The target is the Fe-S cluster protector protein from Nitrospirales.

Target sequence: MAMELCSKCGKPGEPVEEPLYMGKIEPLIKANVCLPCWTEWTNMRVMVINELRLNLGDPSGREQLKQQMWTFLNLPKDE

Starting antibody Fv, numbered sequentially along each chain: VH: QVQLVQSGGGVVQPRRSLRLSCAASGFTFSNNVMHWVRQAPGKGLEWVAVIRQDGSSKYYADSVKGRFTVSRDNSKNTLYLQMNSLRAEDTSVYYCARAENIRGEGYRINIVADTWGQGTLVTVSS VL: QPVLTQPPSASGSPGQRVTISCSGSSSNIGSRFVNWYQQLPGTAPKLLIYSNNKRPSGVPDRFSGSKSGTSASLAISGLQSEDEAVYYCAAWDGDDDGKMVFGGGTKLTVL

The predicted pose of the binder on its target:
């Protein structure tokens, strides 16, 4: 079922249907990020890890990556 | 202190051009979608334009499409509105506004203009 | 013509309660959240109510909002002279990408 507004591109689009393994935030991503913009993030993710030299075995590295994803996808702030 | 400071207004003749600036401080400018909203003297608010965080997508009100261009320079924390082929009906106070995506009920998103610039008067007159 | 419809004026005496209505459609208020902006004379608009009924920090609790169907309402209780302003309802329009739509504004006079 198409979403009315992608948070990143501002357009209607098809949601991501496959599992993302993103835990608690996966429903937020699936409700608000279209497949093309998610694909852009997955490509950008590689560059972010390399540019910031993130260690994903470390909680701080995973949190930094999440923050970069949050900003890239324009995901909403809590109330 | 989150702040938007505007400049570039004035009196201009019809069919001429003007560029407005909106300088941001107190927040990471590149993280926010930005809007222009105008208000004709004695009238209500009219949305003008929106630009996404990286400048990749821009949308305009029908009344300004083809004549106005919104842009941003994230390295200078500045939003711009280039206004070409100006008409008398473009006379307004122009506001820049910072948009925030706020999580609402469930996973739905609200968009709010939580910070506004002070406004810049543009008068189009011969 | 503004996309959202508000009465052009409203009035009340100090201490009274005033409500300001806002009427829209299924593509905006009916499917989206309503925000309210206060514009004091000679100033920029200020966010007053967001997400139908929430108050930003610093907005007194005598301001409240509600939404039902395609309509919204702003209520101001304990009316004070400094509440004299123009109030705008606003919503995101689901038919136009990223477009904010505004009501025509309601000029509130405190008698």
């Amino acid at each position: 079922m198409a979403m009315e507004l992608c948070s990143k591109c501002g357009k209607p689009g098809e949601p991501v249907e496959e599992p993302l393994y993103m835990g608690k935030i996966e429903p937020l991503i699936k409700a608000n990020v279209c497949l093309p913009c998610w694909t852009e993030w997955t490509n950008m993710r590689v560059m972010v890890i390399n540019e910031l030299r993130l260690n994903l075995g470390d909680p701080s590295g995973r949190e930094q990556l999440k923050q970069q994803m949050w900003t890239f996808l324009n995901l909403p702030k809590d109330e | 202190q989150v702040q938007l400071v505007q400049s570039g207004g004035g009196v201009v003749q019809p069919r001429r051009s003007l560029r407005l600036s909106c300088a941001a401080s107190g927040f990471t400018f590149s993280n926010n979608v930005m809007h222009w909203v105008r208000q004709a003297p004695g009238k209500g608010l009219e949305w003008v334009a929106v630009i996404r965080q990286d400048g990749s997508s821009k949308y305009y009100a029908d009344s300004v499409k083809g004549r106005f261009t919104v842009s941003r320079d994230n390295s200078k924390n500045t939003l711009y509105l280039q206004m070409n082929s100006l008409r008398a009906e473009d006379t307004s106070v122009y506001y820049c506004a910072r948009a925030e995506n706020i999580r609402g009920e469930g996973y739905r998103i609200n968009i709010v203009a939580d910070t506004w610039g002070q406004g810049t008067l543009v008068t189009v007159s011969s | 013509q503004p996309v959202l419809t508000q009465p052009p004026s409203a009035s009340g005496s100090p201490g009274q309660r005033v409500t300001i209505s806002c009427s829209g459609s299924s593509s905006n208020i009916g499917s989206r959240f309503v925000n309210w902006y206060q514009q004091l004379p000679g100033t920029a608009p200020k966010l007053l109510i967001y997400s139908n009924n929430k108050r930003p920090s610093g907005v007194p609790d005598r301001f409240s909002g509600s939404k039902s169907g395609t309509s919204a309402s702003l209520a101001i209780s304990g009316l004070q002279s400094e509440d004299e302003a123009v109030y705008y309802c606003a919503a995101w329009d689901g038919d136009d990408d990223g477009k904010m739509v505004f009501g025509g504004g309601t000029k509130l006079t405190v008698l």

All structures and binding outcomes here are computed, not measured.

## Trial 1

Does heavy-chain p.Gly104Gln/p.Tyr107Asp help or hurt?

Prediction: It hurts. In CDR-H3 of the parent sequence (the best design so far), Tyr107 lies against target Pro27, Leu28 and Ala31, and its backbone hydrogen-bonds to target Asn32. Gly104 only grazes target Glu79. The variant cannot be placed confidently. Aspartate probably suits that nonpolar patch poorly, but the substitutions are not tested separately.

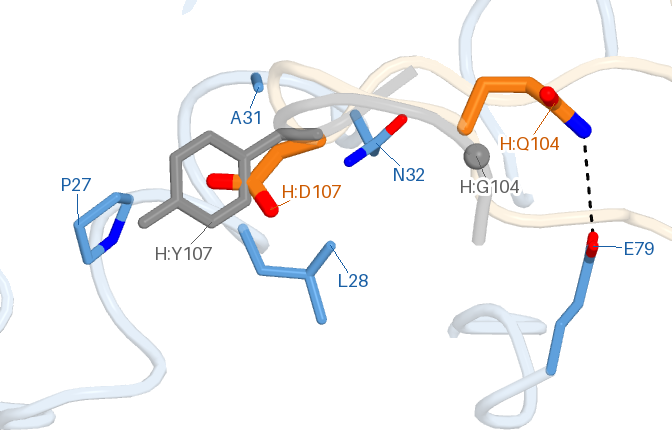
Heavy-chain p.Gly104Gln/p.Tyr107Asp near target Pro27, Leu28, Ala31, Asn32 and Glu79, with old side chains gray, new ones orange and target residues blue. Dashes in these pictures mark polar contacts in a single prediction; the text follows the consensus of the predictions, so the two can differ.

## Trial 2

Is the heavy-chain p.Arg52Thr variant a stronger binder?

Prediction: No, it is weaker. Arg52, in CDR-H2, hydrogen-bonds to the backbone of target Ser7 and Lys8. The variant's pose is uncertain, but threonine may be too short to reach this loop.

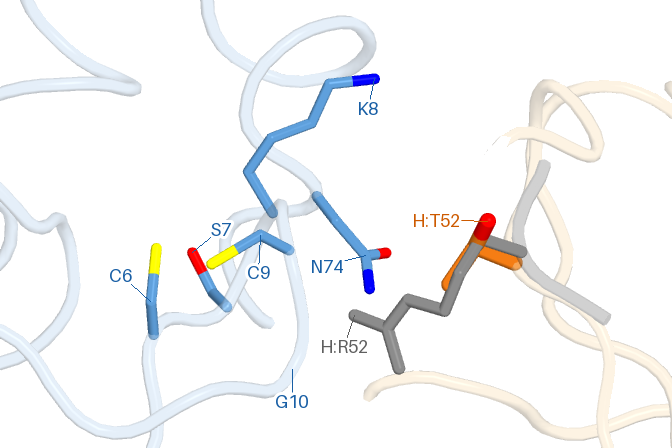
Heavy-chain p.Arg52Thr, overlaid on the parent's pose, beside target Cys6 to Gly10.

## Trial 3

Does heavy-chain p.Arg52Lys make the antibody bind better?

Prediction: No, it binds worse. Lysine keeps the charge but lacks the flat guanidinium group with which arginine meets the target's Ser7 and Lys8 backbone. No reliable pose emerges. Positive charge alone is apparently insufficient.

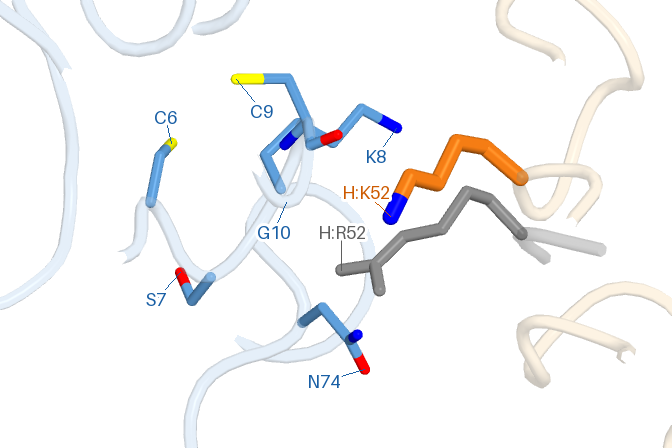
Heavy-chain p.Arg52Lys beside target Cys6 to Gly10.

## Trial 4

Is heavy-chain p.Asn101Glu/p.Arg103Met likely to improve, impair or maintain binding?

Prediction: It likely impairs binding greatly. Both CDR-H3 residues originally rest on target Pro76 and pair backbone to backbone with target Lys77, while Asn101 also hydrogen-bonds to the backbone of target Asn74. The variant has no dependable pose, and neither substitution can be singled out.

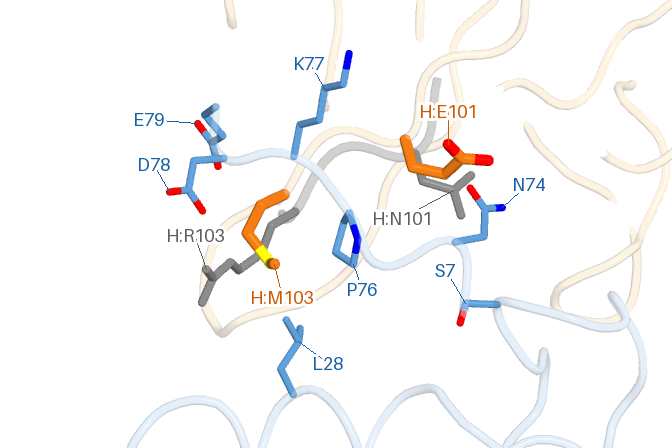
Heavy-chain p.Asn101Glu/p.Arg103Met, overlaid on the parent's pose, near target Asn74, Pro76 and Lys77.

## Trial 5

Does heavy-chain p.Glu105Ser help or hurt?

Prediction: Neither. Glu105, in CDR-H3, only brushes target Glu79, and serine makes no lasting contact. Heavy-chain Asn31 leaves target Thr71, and light-chain Lys54 loses its packing and salt bridge with target Glu79, suggesting that these contacts contribute little. The parent sequence stays.

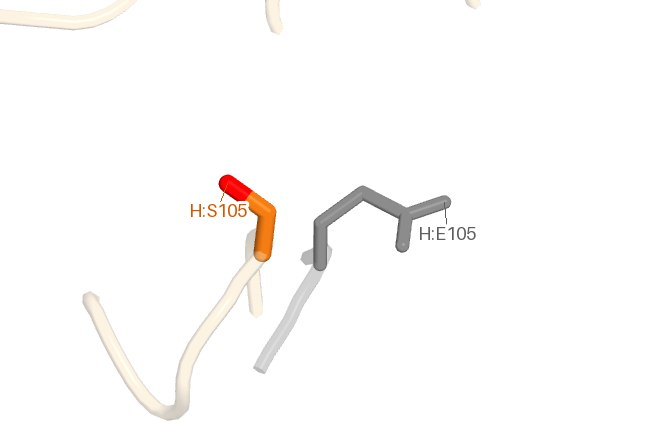
Heavy-chain p.Glu105Ser, with no target residue close enough to draw.

## Trial 6

Is the variant combining heavy-chain p.Arg108Lys and light-chain p.Gly94Trp a stronger binder?

Prediction: Yes, much stronger. Neither original residue holds a steady target contact. Now Lys108 in CDR-H3 forms a salt bridge with target Glu4, Trp94 in CDR-L3 packs against it, and light-chain Ser31 hydrogen-bonds to it. Heavy-chain Asn31 and light-chain Lys54 lose their packing.

Surrounding the glutamate with positive charge and a broad ring plausibly explains the gain, though each substitution's share is unknown. Both enter the parent sequence.

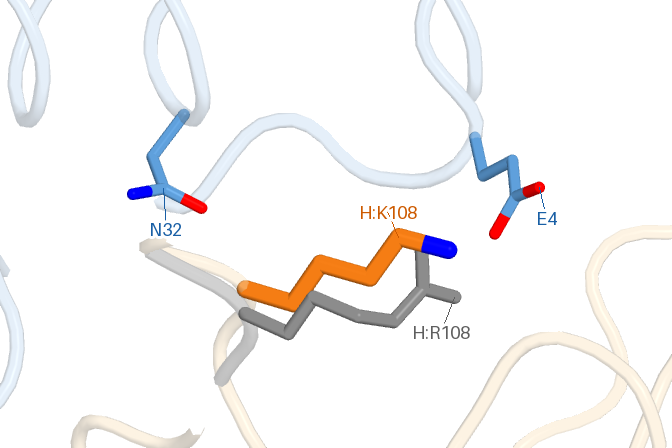
Heavy-chain p.Arg108Lys with target Glu4 and Asn32.

## Trial 7

Does heavy-chain p.Asn101Val make the antibody bind better?

Prediction: No, it binds worse. Valine still touches target Pro76 but loses asparagine's hydrogen bonds to the backbone of target Asn74 and Lys77. Heavy-chain Glu100 and Arg103 also release target Lys77. The small amide seems to hold this part of CDR-H3 in place, which a nonpolar branch cannot.

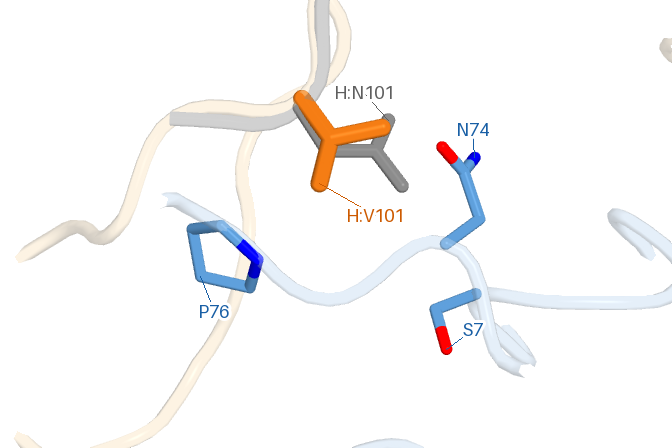
Heavy-chain p.Asn101Val with target Ser7, Asn74 and Pro76.

## Trial 8

Is light-chain p.Arg32Ala likely to improve, impair or maintain binding?

Prediction: It likely impairs binding severely. Arg32, in CDR-L1, forms a salt bridge with target Glu4 and leans on target Leu5. Alanine has neither the charge nor the reach, which may be why no convincing pose is found.

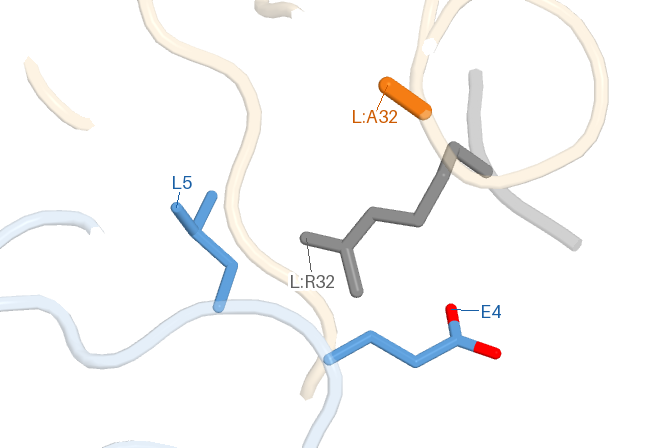
Light-chain p.Arg32Ala with target Glu4 and Leu5.

## Trial 9

Does light-chain p.Arg32Asn/p.Trp94Gly help or hurt?

Prediction: It hurts badly. The salt bridge and ring packing at target Glu4 disappear. Asn32 merely skims target Glu4 and Leu5, and Gly94 skims target Glu4 and Pro12. Heavy-chain Tyr59 and Arg103 lose backbone hydrogen bonds, and new contacts at target Ser7 and Gly10 do not compensate. Since removing Arg32 alone is already so costly, this trial cannot establish what Trp94 contributes.

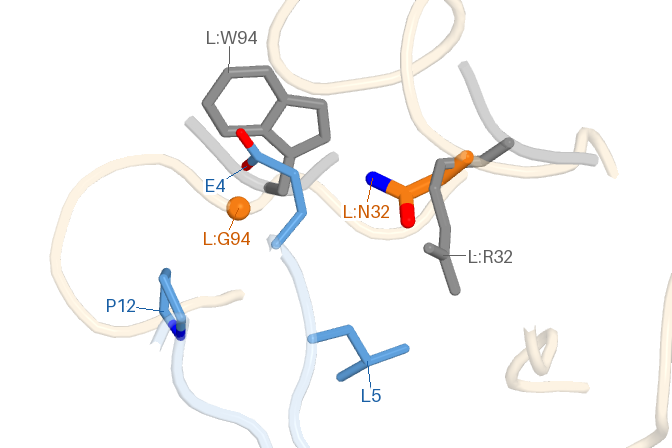
Light-chain p.Arg32Asn/p.Trp94Gly with target Glu4, Leu5 and Pro12.

## Trial 10

Is the heavy-chain p.Arg103Leu variant a stronger binder?

Prediction: Yes, stronger. In the current parent sequence, Arg103 packs against target Leu28 and Pro76, pairs with the backbone of target Lys77 and forms a salt bridge with target Asp78. Leucine keeps only the Pro76 contact, and heavy-chain Asn101 lets go of target Pro76 and Lys77. These losses do not explain the improvement. The substitution is carried forward.

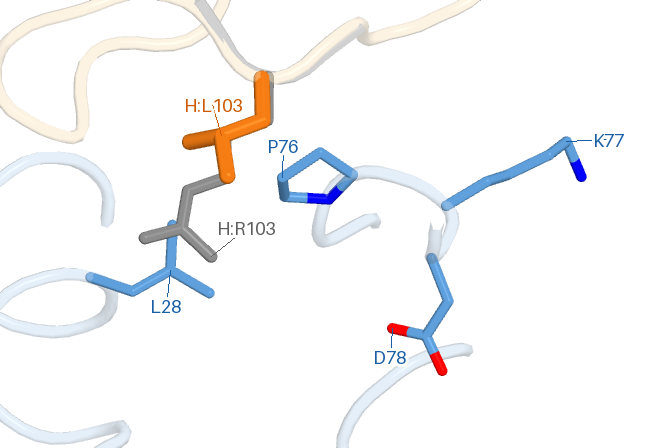
Heavy-chain p.Arg103Leu with target Leu28, Pro76, Lys77 and Asp78.

## Trial 11

Does light-chain p.Asp95Ser make the antibody bind better?

Prediction: No, binding stays about the same. Neither residue at this CDR-L3 position touches the target consistently, so the charge probably matters little. Asp95 is retained.

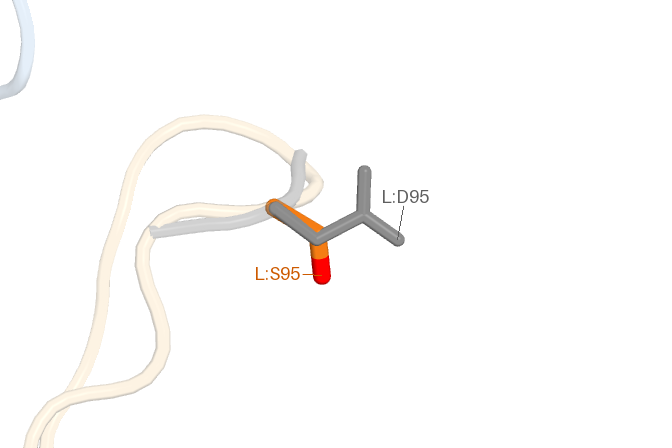
Light-chain p.Asp95Ser, with no target residue near enough to show.

## Trial 12

Is light-chain p.Ser31Gly likely to improve, impair or maintain binding?

Prediction: It likely impairs binding. Ser31, in CDR-L1, hydrogen-bonds to target Glu4, whereas glycine scarcely reaches it. Heavy-chain Ile109 also slips off target Leu5. Losing the hydroxyl, or loosening the loop with glycine, could account for the decline.

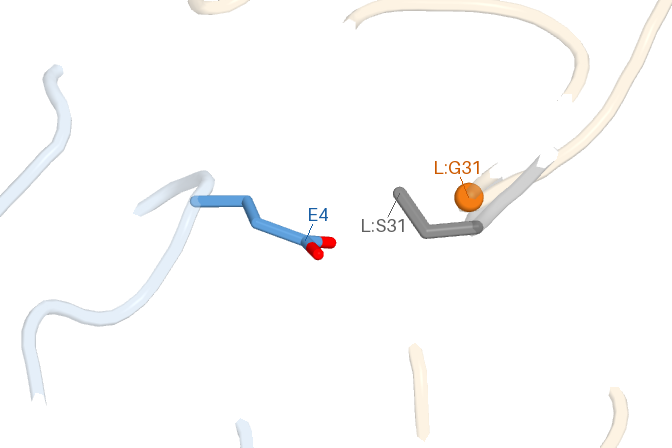
Light-chain p.Ser31Gly with target Glu4.

## Trial 13

Does heavy-chain p.Arg52Phe help or hurt?

Prediction: It helps. Arg52 touches target Cys9 and hydrogen-bonds to the backbone of target Ser7 and Lys8. Phenylalanine gives up those bonds and lies against target Cys9 and Gly10. Heavy-chain Ser57 and Tyr59 also close onto Cys9, and heavy-chain Asp54 gains a salt bridge with target Lys8. Meanwhile, heavy-chain Leu103 leaves target Pro76, and heavy-chain Ile109 leaves target Leu5 and Ser7.

This loop may favor a flat group, which arginine and phenylalanine offer but threonine and lysine, tried in the starting design, lack. Phe52 joins the parent sequence.

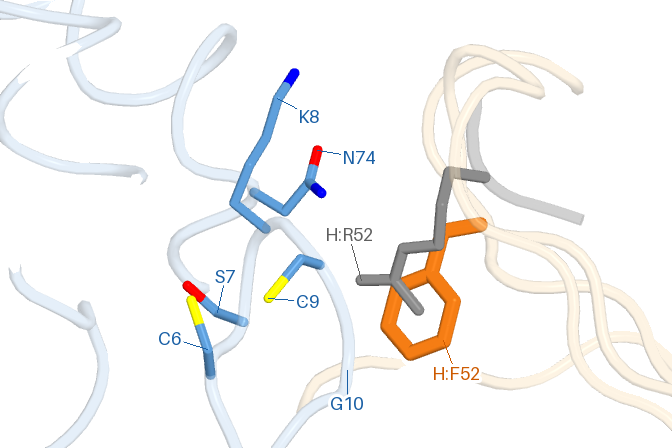
Heavy-chain p.Arg52Phe beside target Cys6 to Gly10.

## Trial 14

Is the heavy-chain p.Phe52Tyr variant a stronger binder?

Prediction: No, it is weaker. The ring still covers target Cys9 and Gly10, but heavy-chain Gln53, Asp54 and Ser57 lose contacts with target Asn74, Lys8 and Cys9, respectively. Heavy-chain Leu103 returns to target Pro76 and light-chain Ser31 to target Glu4, without making up the difference. The added hydroxyl may crowd CDR-H2, so flatness alone seems insufficient.

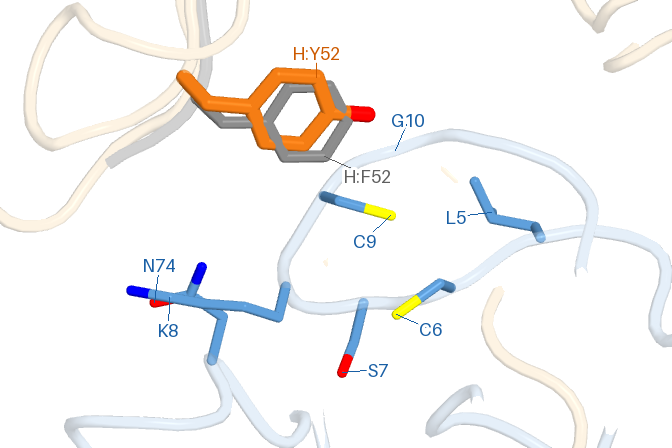
Heavy-chain p.Phe52Tyr beside target Leu5 to Gly10 and Asn74.

## Trial 15

Does heavy-chain p.Ile109Tyr make the antibody bind better?

Prediction: No, it binds far worse. Ile109, in CDR-H3, nestles against target Asn32, Leu75 and Pro76. Tyrosine keeps the Asn32 and Pro76 packing and the backbone hydrogen bond to Asn32, but exchanges Leu75 for target Ser7. Heavy-chain Tyr59 stops packing on target Cys9, although light-chain Ser31 regains its bond to target Glu4. The ring is probably too bulky for this spot.

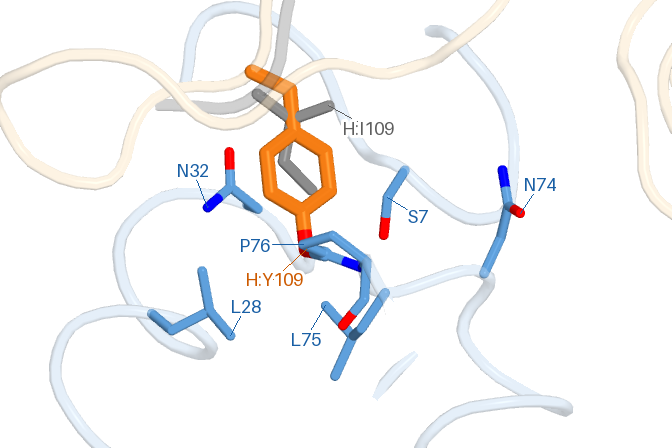
Heavy-chain p.Ile109Tyr with target Ser7, Asn32, Leu75 and Pro76.

## What the target wants

The best design comes from trial 13 and carries heavy-chain p.Arg52Phe/p.Arg103Leu/p.Arg108Lys and light-chain p.Gly94Trp. It has a confidently modelled interface and is predicted to bind far better than the start.

Final sequence: VH: QVQLVQSGGGVVQPRRSLRLSCAASGFTFSNNVMHWVRQAPGKGLEWVAVIFQDGSSKYYADSVKGRFTVSRDNSKNTLYLQMNSLRAEDTSVYYCARAENILGEGYKINIVADTWGQGTLVTVSS VL: QPVLTQPPSASGSPGQRVTISCSGSSSNIGSRFVNWYQQLPGTAPKLLIYSNNKRPSGVPDRFSGSKSGTSASLAISGLQSEDEAVYYCAAWDWDDDGKMVFGGGTKLTVL

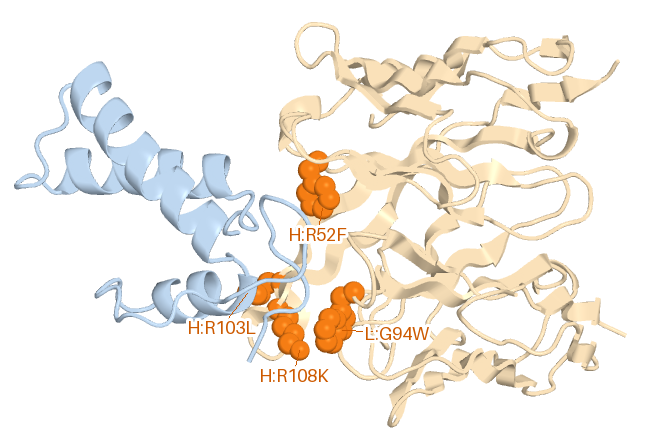
The final complex, with the target pale blue, the antibody pale orange and side chains that differ from the start as orange spheres.

Around target Glu4 and Leu5, the predictions favor positive charge and broad packing surfaces: light-chain Arg32, plus heavy-chain Lys108 and light-chain Trp94 as a pair. Light-chain Trp92 and heavy-chain Ile111 cover Leu5. Light-chain Ser31 is preferred over glycine, although its hydrogen bond comes and goes.

Along target Lys8 to Lys11, they favor a plain aromatic ring, heavy-chain Phe52, accompanied by heavy-chain Asp54, Ser57 and Tyr59. Near target Asn74 to Pro76, they favor a small amide at heavy-chain 101 and a compact hydrophobe at heavy-chain 109. Heavy-chain Tyr107 covers target Pro27 and Leu28, and leucine outperforms arginine at heavy-chain 103 for unclear reasons.

The predictions discourage shortening and neutralizing light-chain Arg32. In the heavy chain, they disfavor threonine, lysine or tyrosine at 52, valine at 101 and tyrosine at 109.